Fitting a nanobody to a bacterial gene expression modulator

A tryptophan sat partway along one helix of the target, a gene expression modulator from Enterobacterales, its broad ring set in a stretch rich in alanine and glycine. The binder was a 117-residue nanobody.

The target sequence: MQYARTMTKKDWLYILRQLRHKESLEKIIDKKNYELSDAELAVFWGAADHRLAELITGTLYDHVPVEIWRHVR

The starting nanobody: QVQLQESGGGLVQPGGSLRLSCAASGFTIGNNFVRWYRQAPGEEREFVAFILARGGFTNYADSVKGRFTISRDNGKNTLYLQMNSLKPEDTAVYFCVAYNSSGGASWGQGTQVTVSS

Co-folded model of the target and the binder:
């Protein structure tokens, strides 16, 4: 059997873009911290970082520009 | 070589404070996702706190919220865990772990924190 597809950053970001509020995203980040393996978390956190930047700035990005990270806390 | 070195542990009375440091060498800590874990003898490793690489979002285990603060100094390539209002149940070996975007993890050797009256 082929292994189930490993979730990529893009796969996670697609799912996380369904969340419209920073607070909802923060709850999911909290939950996944306990559910995912260390390897899966590394990928998930990359997508979570990206989505937080989008929610804070109100803009969708294919790649978050370096200057935008200065505005994300 | 990629290394993490924890420091700042020790013996402290209940209610006291400690500041743990996790110094990175061989890689840039600010480009990695970083967690603190702790492990008491005979128990499983427990999540304590994490900080996201770029966005600076932080999160904490319920047992330490309001008492512990994770922070990062990219200029010193160092992660910190400020621990206030320490309790005997905080006694453990504390580890920092950095994860690269490929899922690889780098672990420190651990630093002992003992909270005892």
């Amino acid at each position: 059997m082929q292994y189930a597809r490993t979730m990529t950053k893009k796969d996670w970001l697609y799912i996380l873009r369904q969340l419209r509020h920073k607070e909802s995203l923060e709850k999911i980040i909290d939950k996944k911290n306990y559910e995912l393996s260390d390897a899966e978390l590394a990928v998930f956190w990359g997508a979570a970082d990206h989505r937080l930047a989008e929610l804070i700035t109100g803009t969708l990005y294919d790649h978050v520009p370096v200057e935008i990270w200065r505005h994300v806390r | 070589q990629v290394q993490l070195q924890e420091s700042g542990g020790g013996l402290v009375q209940p209610g006291g404070s400690l500041r743990l440091s996790c110094a990175a060498s061989g890689f840039t800590i600010g480009n990695n996702f970083v967690r603190w874990y702790r492990q008491a003898p005979g128990e499983e490793r427990e999540f304590v706190a994490f900080i996201l690489a770029r966005g600076g979002f932080t999160n904490y285990a319920d047992s330490v919220k309001g008492r512990f603060t994770i922070s990062r100094d990219n200029g010193k390539n160092t992660l910190y865990l400020q621990m206030n209002s320490l309790k005997p149940e905080d006694t453990a070996v504390y580890f920092c772990v950095a994860y690269n975007s490929s899922g690889g993890a780098s672990w420190g050797q651990g630093t002992q924190v003992t909270v005892s009256s």

Every structure and outcome here was a computer's estimate of how the two proteins might meet, and none was measured at the bench. Each round edited the baseline, meaning the best design up to that point, and was compared with it. Residues are numbered sequentially along each chain, without an antibody numbering scheme.

Round 1. Serine went in place of the binder's Leu52, in CDR2. The starting design had no dependable docking position, so the leucine had no known partners. The variant came out behind in the prediction. It did not settle on the target either, leaving no contacts to explain the difference.

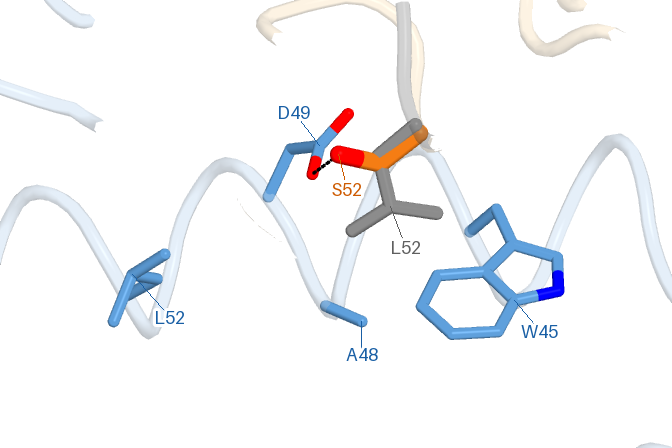
Serine in place of binder Leu52 near target Trp45, Ala48, Asp49 and Leu52, with the old side chain gray, the new one orange and target residues blue. Each close-up shows one of several predicted models, with close polar atoms joined by dashes; the discussion ignores those that don't recur across predictions.

Round 2. Phenylalanine replaced the binder's Arg35, a CDR1 residue with no established contacts. The edit was expected to reduce affinity. Trading a positive charge for an aromatic ring left the nanobody's placement uncertain.

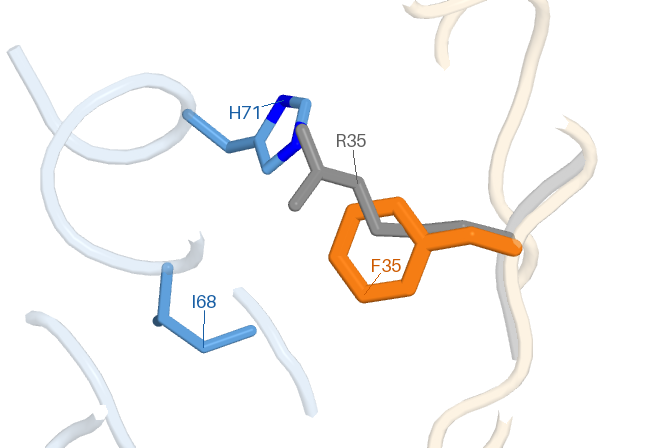
Phenylalanine in place of binder Arg35 near target Ile68 and His71, with the old binder overlaid on the new pose.

Round 3. Isoleucine was tried in place of the same Arg35, still without a known partner. This design was expected to be a weaker binder. The branched hydrophobic side chain yielded no credible complex, so the cause stayed unclear.

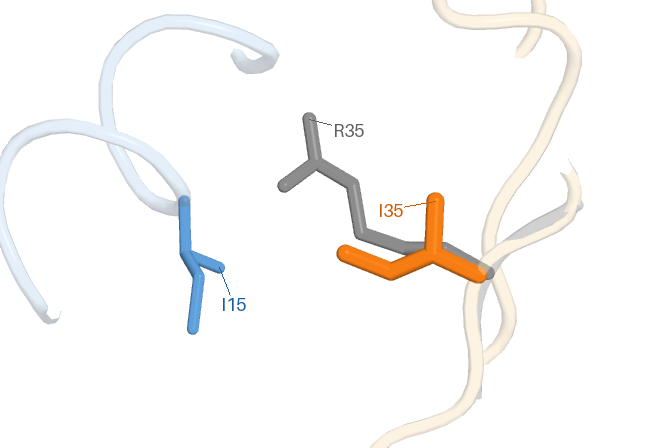
Isoleucine in place of binder Arg35 near target Ile15, with the old binder overlaid on the new pose.

Round 4. Tyrosine took the place of the binder's Gly56 in CDR2, where no contacts could be assigned. Predicted affinity stayed about level. The added ring did not fix the nanobody in position, and the starting design remained the baseline.

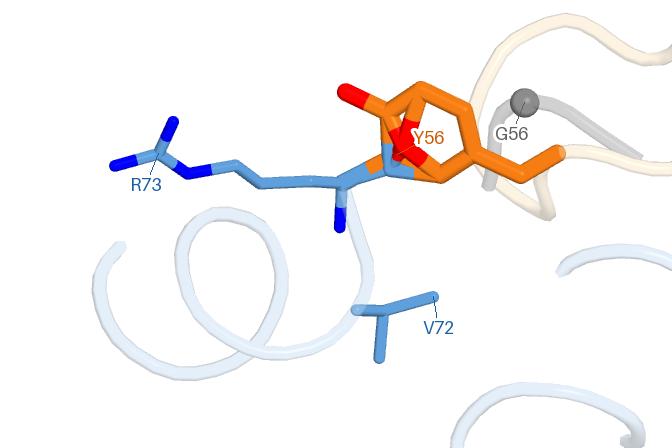
Tyrosine in place of binder Gly56, with target Val72 and Arg73.

Round 5. In CDR3, isoleucine replaced the binder's Gly103, which likewise had no identifiable partner. The prediction put this variant behind. Isoleucine restricts a backbone far more than glycine does, but without a reliable complex any explanation was guesswork.

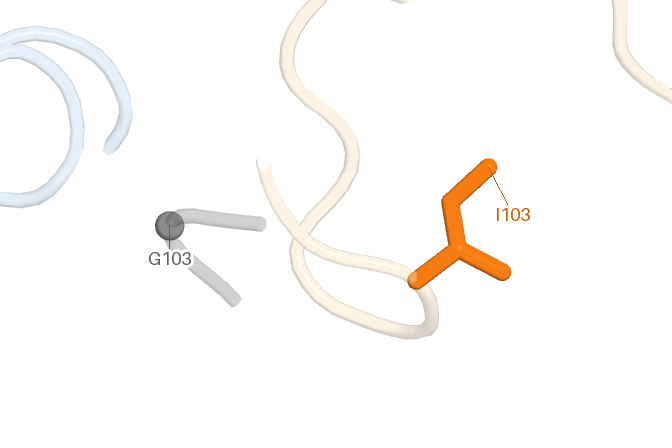
Isoleucine in place of binder Gly103, with the old binder overlaid on the new pose and no target residue near enough to draw.

Round 6. The binder's CDR2 received aspartate in place of Leu52, tyrosine in place of Arg54, aspartate in place of Gly55 and isoleucine in place of Phe57. None of the old residues had defined contacts. A weaker binder was expected. The more acidic loop found no convincing site, and no single edit could be blamed.

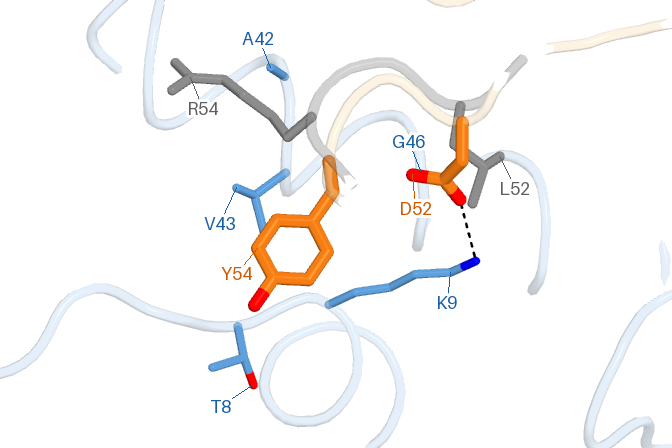
Tyrosine in place of binder Arg54 and aspartate in place of Leu52 near target Lys9, Ala42 and Val43, with the old binder overlaid on the new pose.

Round 7. Methionine replaced the binder's Phe33 and tryptophan its Arg35 in CDR1, while tryptophan replaced Arg54 and alanine Gly55 in CDR2. The originals had no trustworthy contacts. Together the edits were expected to reduce affinity. Swapping both arginines for large rings left the docking unresolved.

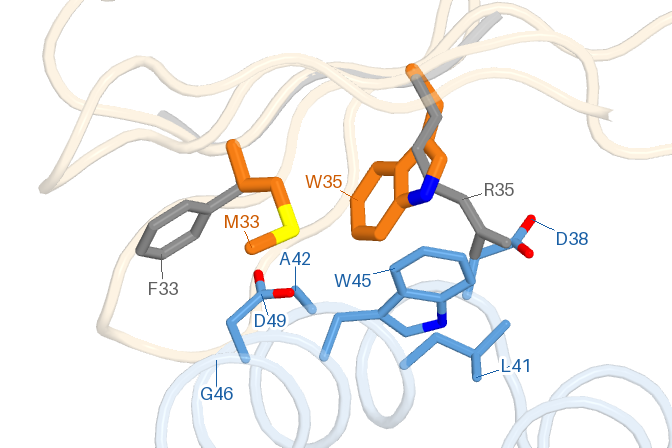
Tryptophan in place of binder Arg35 and methionine in place of Phe33 near target Asp38, Trp45 and Asp49, with the old binder overlaid on the new pose.

Round 8. Leucine went in place of the binder's Arg35, Phe50 and Gly55, and tryptophan in place of Arg54, all residues without known partners. The combination came out behind in the prediction. This greasier surface produced no clear interface, and the starting design was kept.

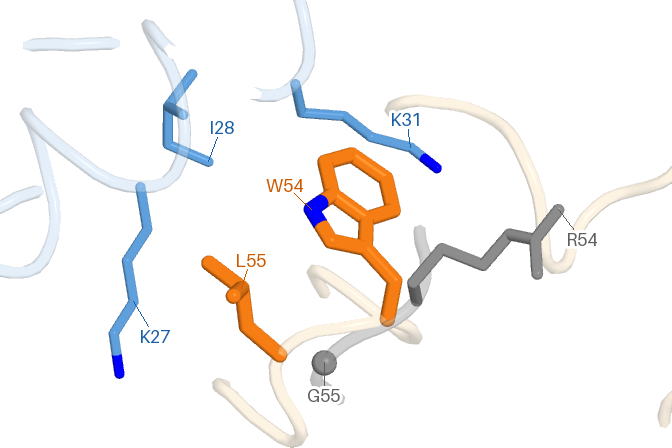
Leucine in place of binder Gly55 and tryptophan in place of Arg54 near target Lys27, Ile28 and Lys31, with the old binder overlaid on the new pose.

Round 9. Histidine replaced the binder's Phe33 in CDR1, and CDR2 took methionine in place of Leu52, threonine in place of Gly55 and leucine in place of Gly56. The old residues had no assignable contacts. The result was expected to be a far stronger binder and became the baseline. A definite complex appeared, with His33 against the target's Trp45 and Met52 among its Ile29, Trp45, Ala48, Asp49 and Leu52. The binder's Thr55 hydrogen-bonded to target Asp49 through both backbone and side chain, while touching target Leu52 and Trp69. Binder Leu56 lay against target Arg73. Threonine, with a hydroxyl and a methyl group, plausibly suited an acid flanked by hydrophobic residues, though the edits had to share the credit.

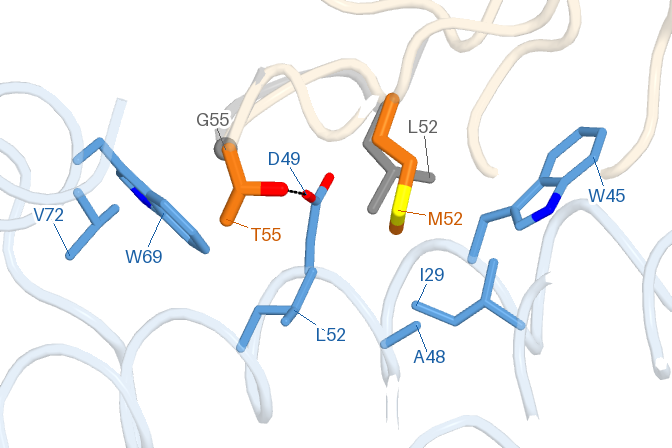
Methionine in place of binder Leu52 and threonine in place of Gly55, with target Ile29, Trp45, Asp49, Leu52 and Trp69.

Round 10. Tyrosine went in place of the binder's Phe57, a CDR2 ring resting on the target's Glu26, Ile29 and Leu52. The edit came out ahead in the prediction and was carried forward. Tyrosine kept those contacts and added a hydrogen bond to target Asp30, while the backbone of binder Arg54 gained one to target Arg73. The hydroxyl probably helped by reaching an acid without disturbing the ring's fit.

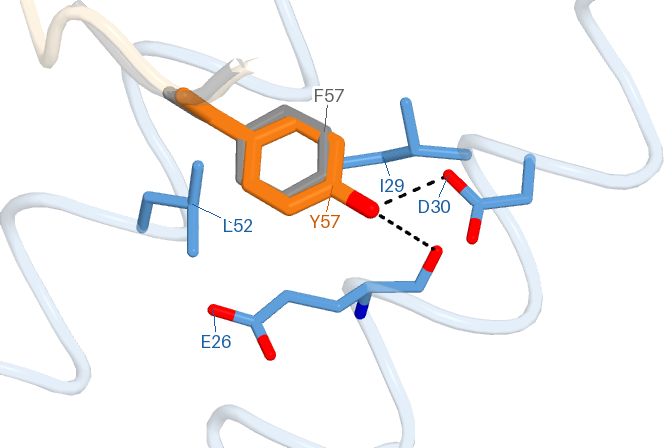
Tyrosine in place of binder Phe57, with target Glu26, Ile29, Asp30 and Leu52.

Round 11. Arginine replaced the binder's Tyr99, a CDR3 residue that leaned on the target's Asp38 and Trp45. The edit was expected to reduce affinity sharply. The nanobody no longer had a reliable placement. Although arginine could in principle pair with aspartate, the flat ring beside the tryptophan apparently mattered more.

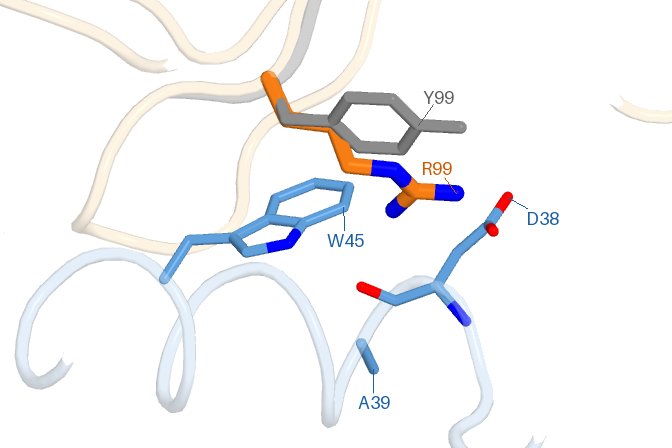
Arginine in place of binder Tyr99 near target Asp38, Ala39 and Trp45, with the variant overlaid on the earlier pose.

Round 12. Valine went in place of the binder's Arg35 and Phe50, isoleucine in place of Met52 and phenylalanine in place of Thr55. The first three had all touched target Trp45, with Arg35 also bonding to the backbone of target Asn33, and Thr55 had held target Asp49. The variant fell far behind in the prediction. Its docking became uncertain, perhaps because it thinned the cover over the tryptophan and removed polar bonds at once. The individual effects could not be separated.

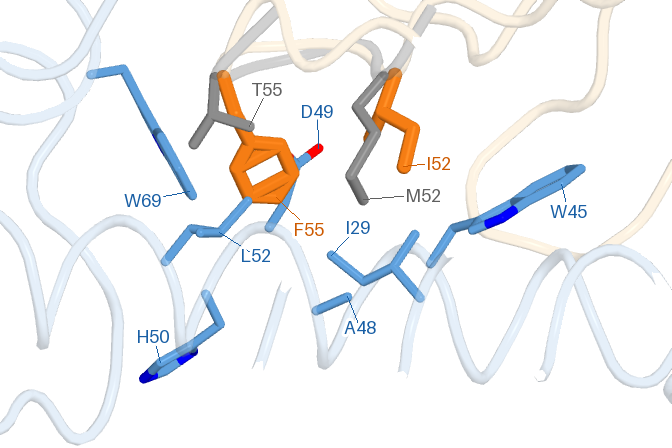
Phenylalanine in place of binder Thr55 and isoleucine in place of Met52 near target Ile29, Trp45, Asp49 and Trp69, with the variant overlaid on the earlier pose.

Round 13. Leucine, the starting residue, returned in place of the binder's Met52, which had been touching the target's Ile29, Trp45, Ala48 and Asp49. This was expected to enhance affinity greatly, and it set a new baseline. Leucine itself touched only Trp45 and Asp49, but there were gains elsewhere. Binder Arg35 formed a salt bridge with target Asp38 and a further hydrogen bond to target Asn33, which the binder's framework Phe47 now also touched. The shorter, less flexible side chain may have let the surfaces seat better. The improvement also suggested that methionine had not driven the gain in round 9.

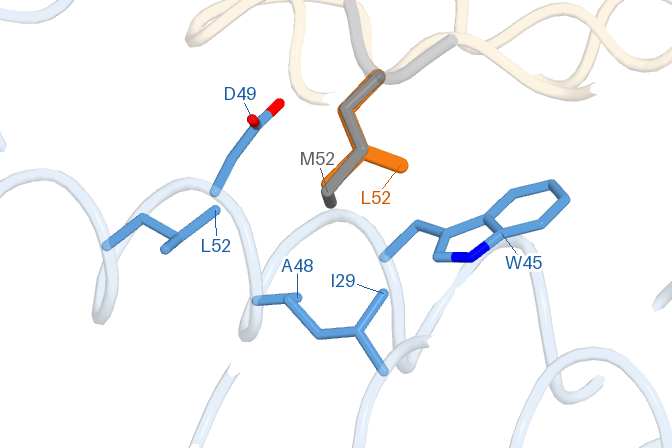
Leucine in place of binder Met52, with target Ile29, Trp45, Ala48, Asp49 and Leu52.

Round 14. Serine replaced the binder's Arg35, which by then bonded to the target's Asn33, paired with Asp38 and lay against Trp45. A much weaker binder was expected. The complex lost its defined arrangement. Serine presumably lacked the reach and charge to serve those partners, and the hydrophobic replacements tried earlier could not have supplied the polar bonds either.

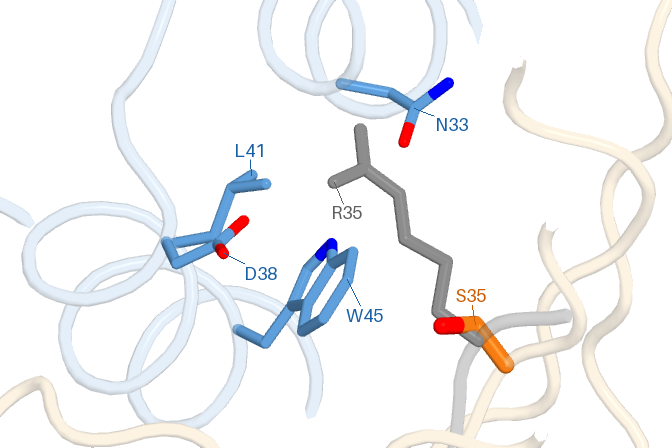
Serine in place of binder Arg35 near target Asn33, Asp38 and Trp45, with the variant overlaid on the earlier pose.

Round 15. Leucine took the place of the binder's Arg54, which touched the target's Asp49 and Trp69 and made backbone hydrogen bonds to Asp49 and Arg73. The prediction showed essentially no change, so the baseline stood. Leucine preserved all of those contacts. This position seemed to work through its backbone and some side-chain bulk, with little need for the charge.

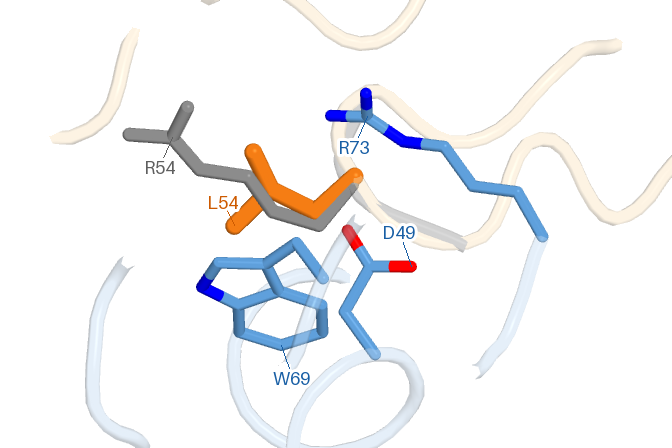
Leucine in place of binder Arg54, with target Asp49, Trp69 and Arg73.

Round 16. Lysine went in place of the binder's Leu52, which sat against the target's Trp45 and Asp49. The design came out far behind in the prediction. No dependable complex remained. Despite the neighbouring acid, this spot probably called for a compact hydrophobe, since burying a charged amine is costly and Asp49 already had hydrogen-bond partners.

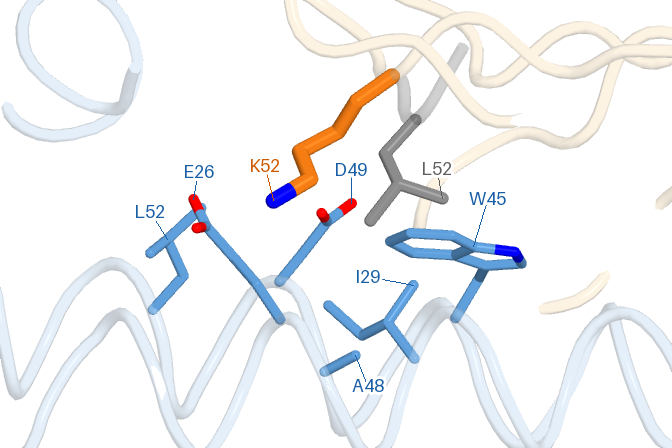
Lysine in place of binder Leu52, with target Ile29, Trp45, Ala48, Asp49 and Leu52.

Round 17. Glycine replaced the binder's His33, Thr55 and Leu56, and aspartate replaced Ser101 in CDR3. His33 had touched target Trp45, Thr55 had bonded to target Asp49, and Leu56 had rested on target Arg73, while Ser101 had no consistent partner. The edits were expected to reduce affinity by a large margin. The glycines only grazed the target, position 55 lost its bonds to Asp49, and Asp101 found no lasting contact. Binder Arg35 lost a bond to target Asn33, and binder Phe47 left target Asn33 and Tyr34, although binder Tyr57 newly pressed against target Asp30. Lost side chains and looser loops were the likely cause, but no edit was tested alone.

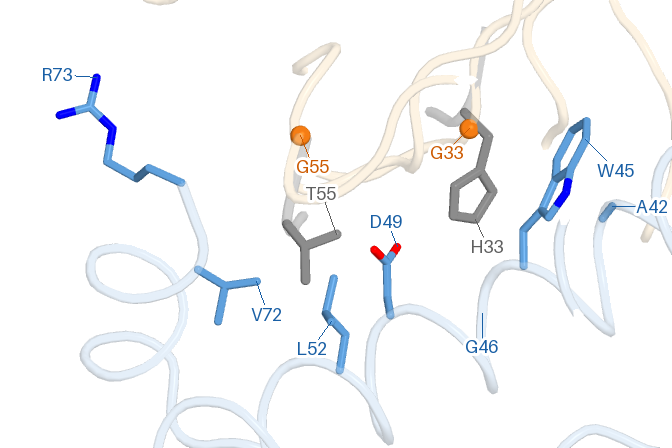
Glycine in place of binder Thr55 and His33, with target Trp45, Asp49, Val72 and Arg73.

Round 18. Tyrosine replaced the binder's Phe50, a CDR2 ring touching the target's Ile29, Asn33 and Trp45. The variant came out roughly even in the prediction and was not adopted. It kept those contacts and added a hydrogen bond to target Asp30. That acid already had a partner in binder Tyr57, so another bond may have only repaid the cost of taking the hydroxyl out of water.

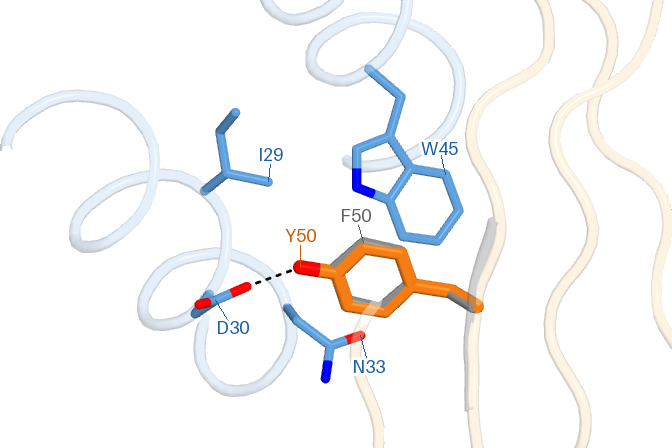
Tyrosine in place of binder Phe50, with target Ile29, Asp30, Asn33 and Trp45.

The best design overall came from round 13. It differed from the start by histidine in place of Phe33, threonine in place of Gly55, leucine in place of Gly56 and tyrosine in place of Phe57. It had a confidently modelled interface and was expected to be a far stronger binder than the starting nanobody.

Its sequence: QVQLQESGGGLVQPGGSLRLSCAASGFTIGNNHVRWYRQAPGEEREFVAFILARTLYTNYADSVKGRFTISRDNGKNTLYLQMNSLKPEDTAVYFCVAYNSSGGASWGQGTQVTVSS

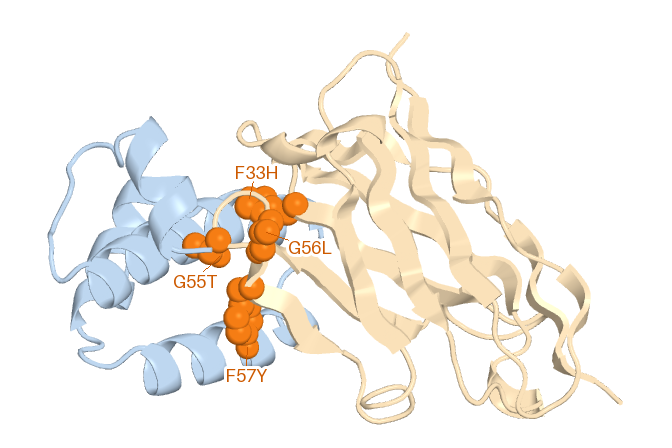
The whole final complex, with the target pale blue, the binder pale orange and the side chains that differ from the start as orange spheres.

The predictions favored a binder that surrounded the target's Trp45, here with His33, Arg35, Phe50, Leu52 and Tyr99. Binder position 35 did best with arginine's reach and charge, which also engaged target Asn33 and Asp38. Position 52 preferred leucine to methionine, and position 50 accepted phenylalanine or tyrosine. The ring of Tyr99 covered target Ala42 as well, and hydrogen-bonded to target Asp38.

The target's other acids drew neutral hydrogen-bond donors. Asp49 was held by the backbone of binder Ala53, Arg54 and Thr55, plus the threonine hydroxyl, while the side chain at 54 could be arginine or leucine. Asp30 was met by binder Tyr57 and Asn59. At the edges, binder Phe47 rested on target Asn33 and Tyr34, and binder Leu56 on target Arg73. The binder's framework Arg72 also lay near that arginine, a possible repulsion that went untested.

The predictions argued against shrinking Arg35 or making it hydrophobic, and against stripping positions 33, 55 and 56 to glycine together. They also disfavored placing a positive charge at 52 or 99 simply because an acid was close, since beside this tryptophan those positions did best with a leucine and an aromatic ring.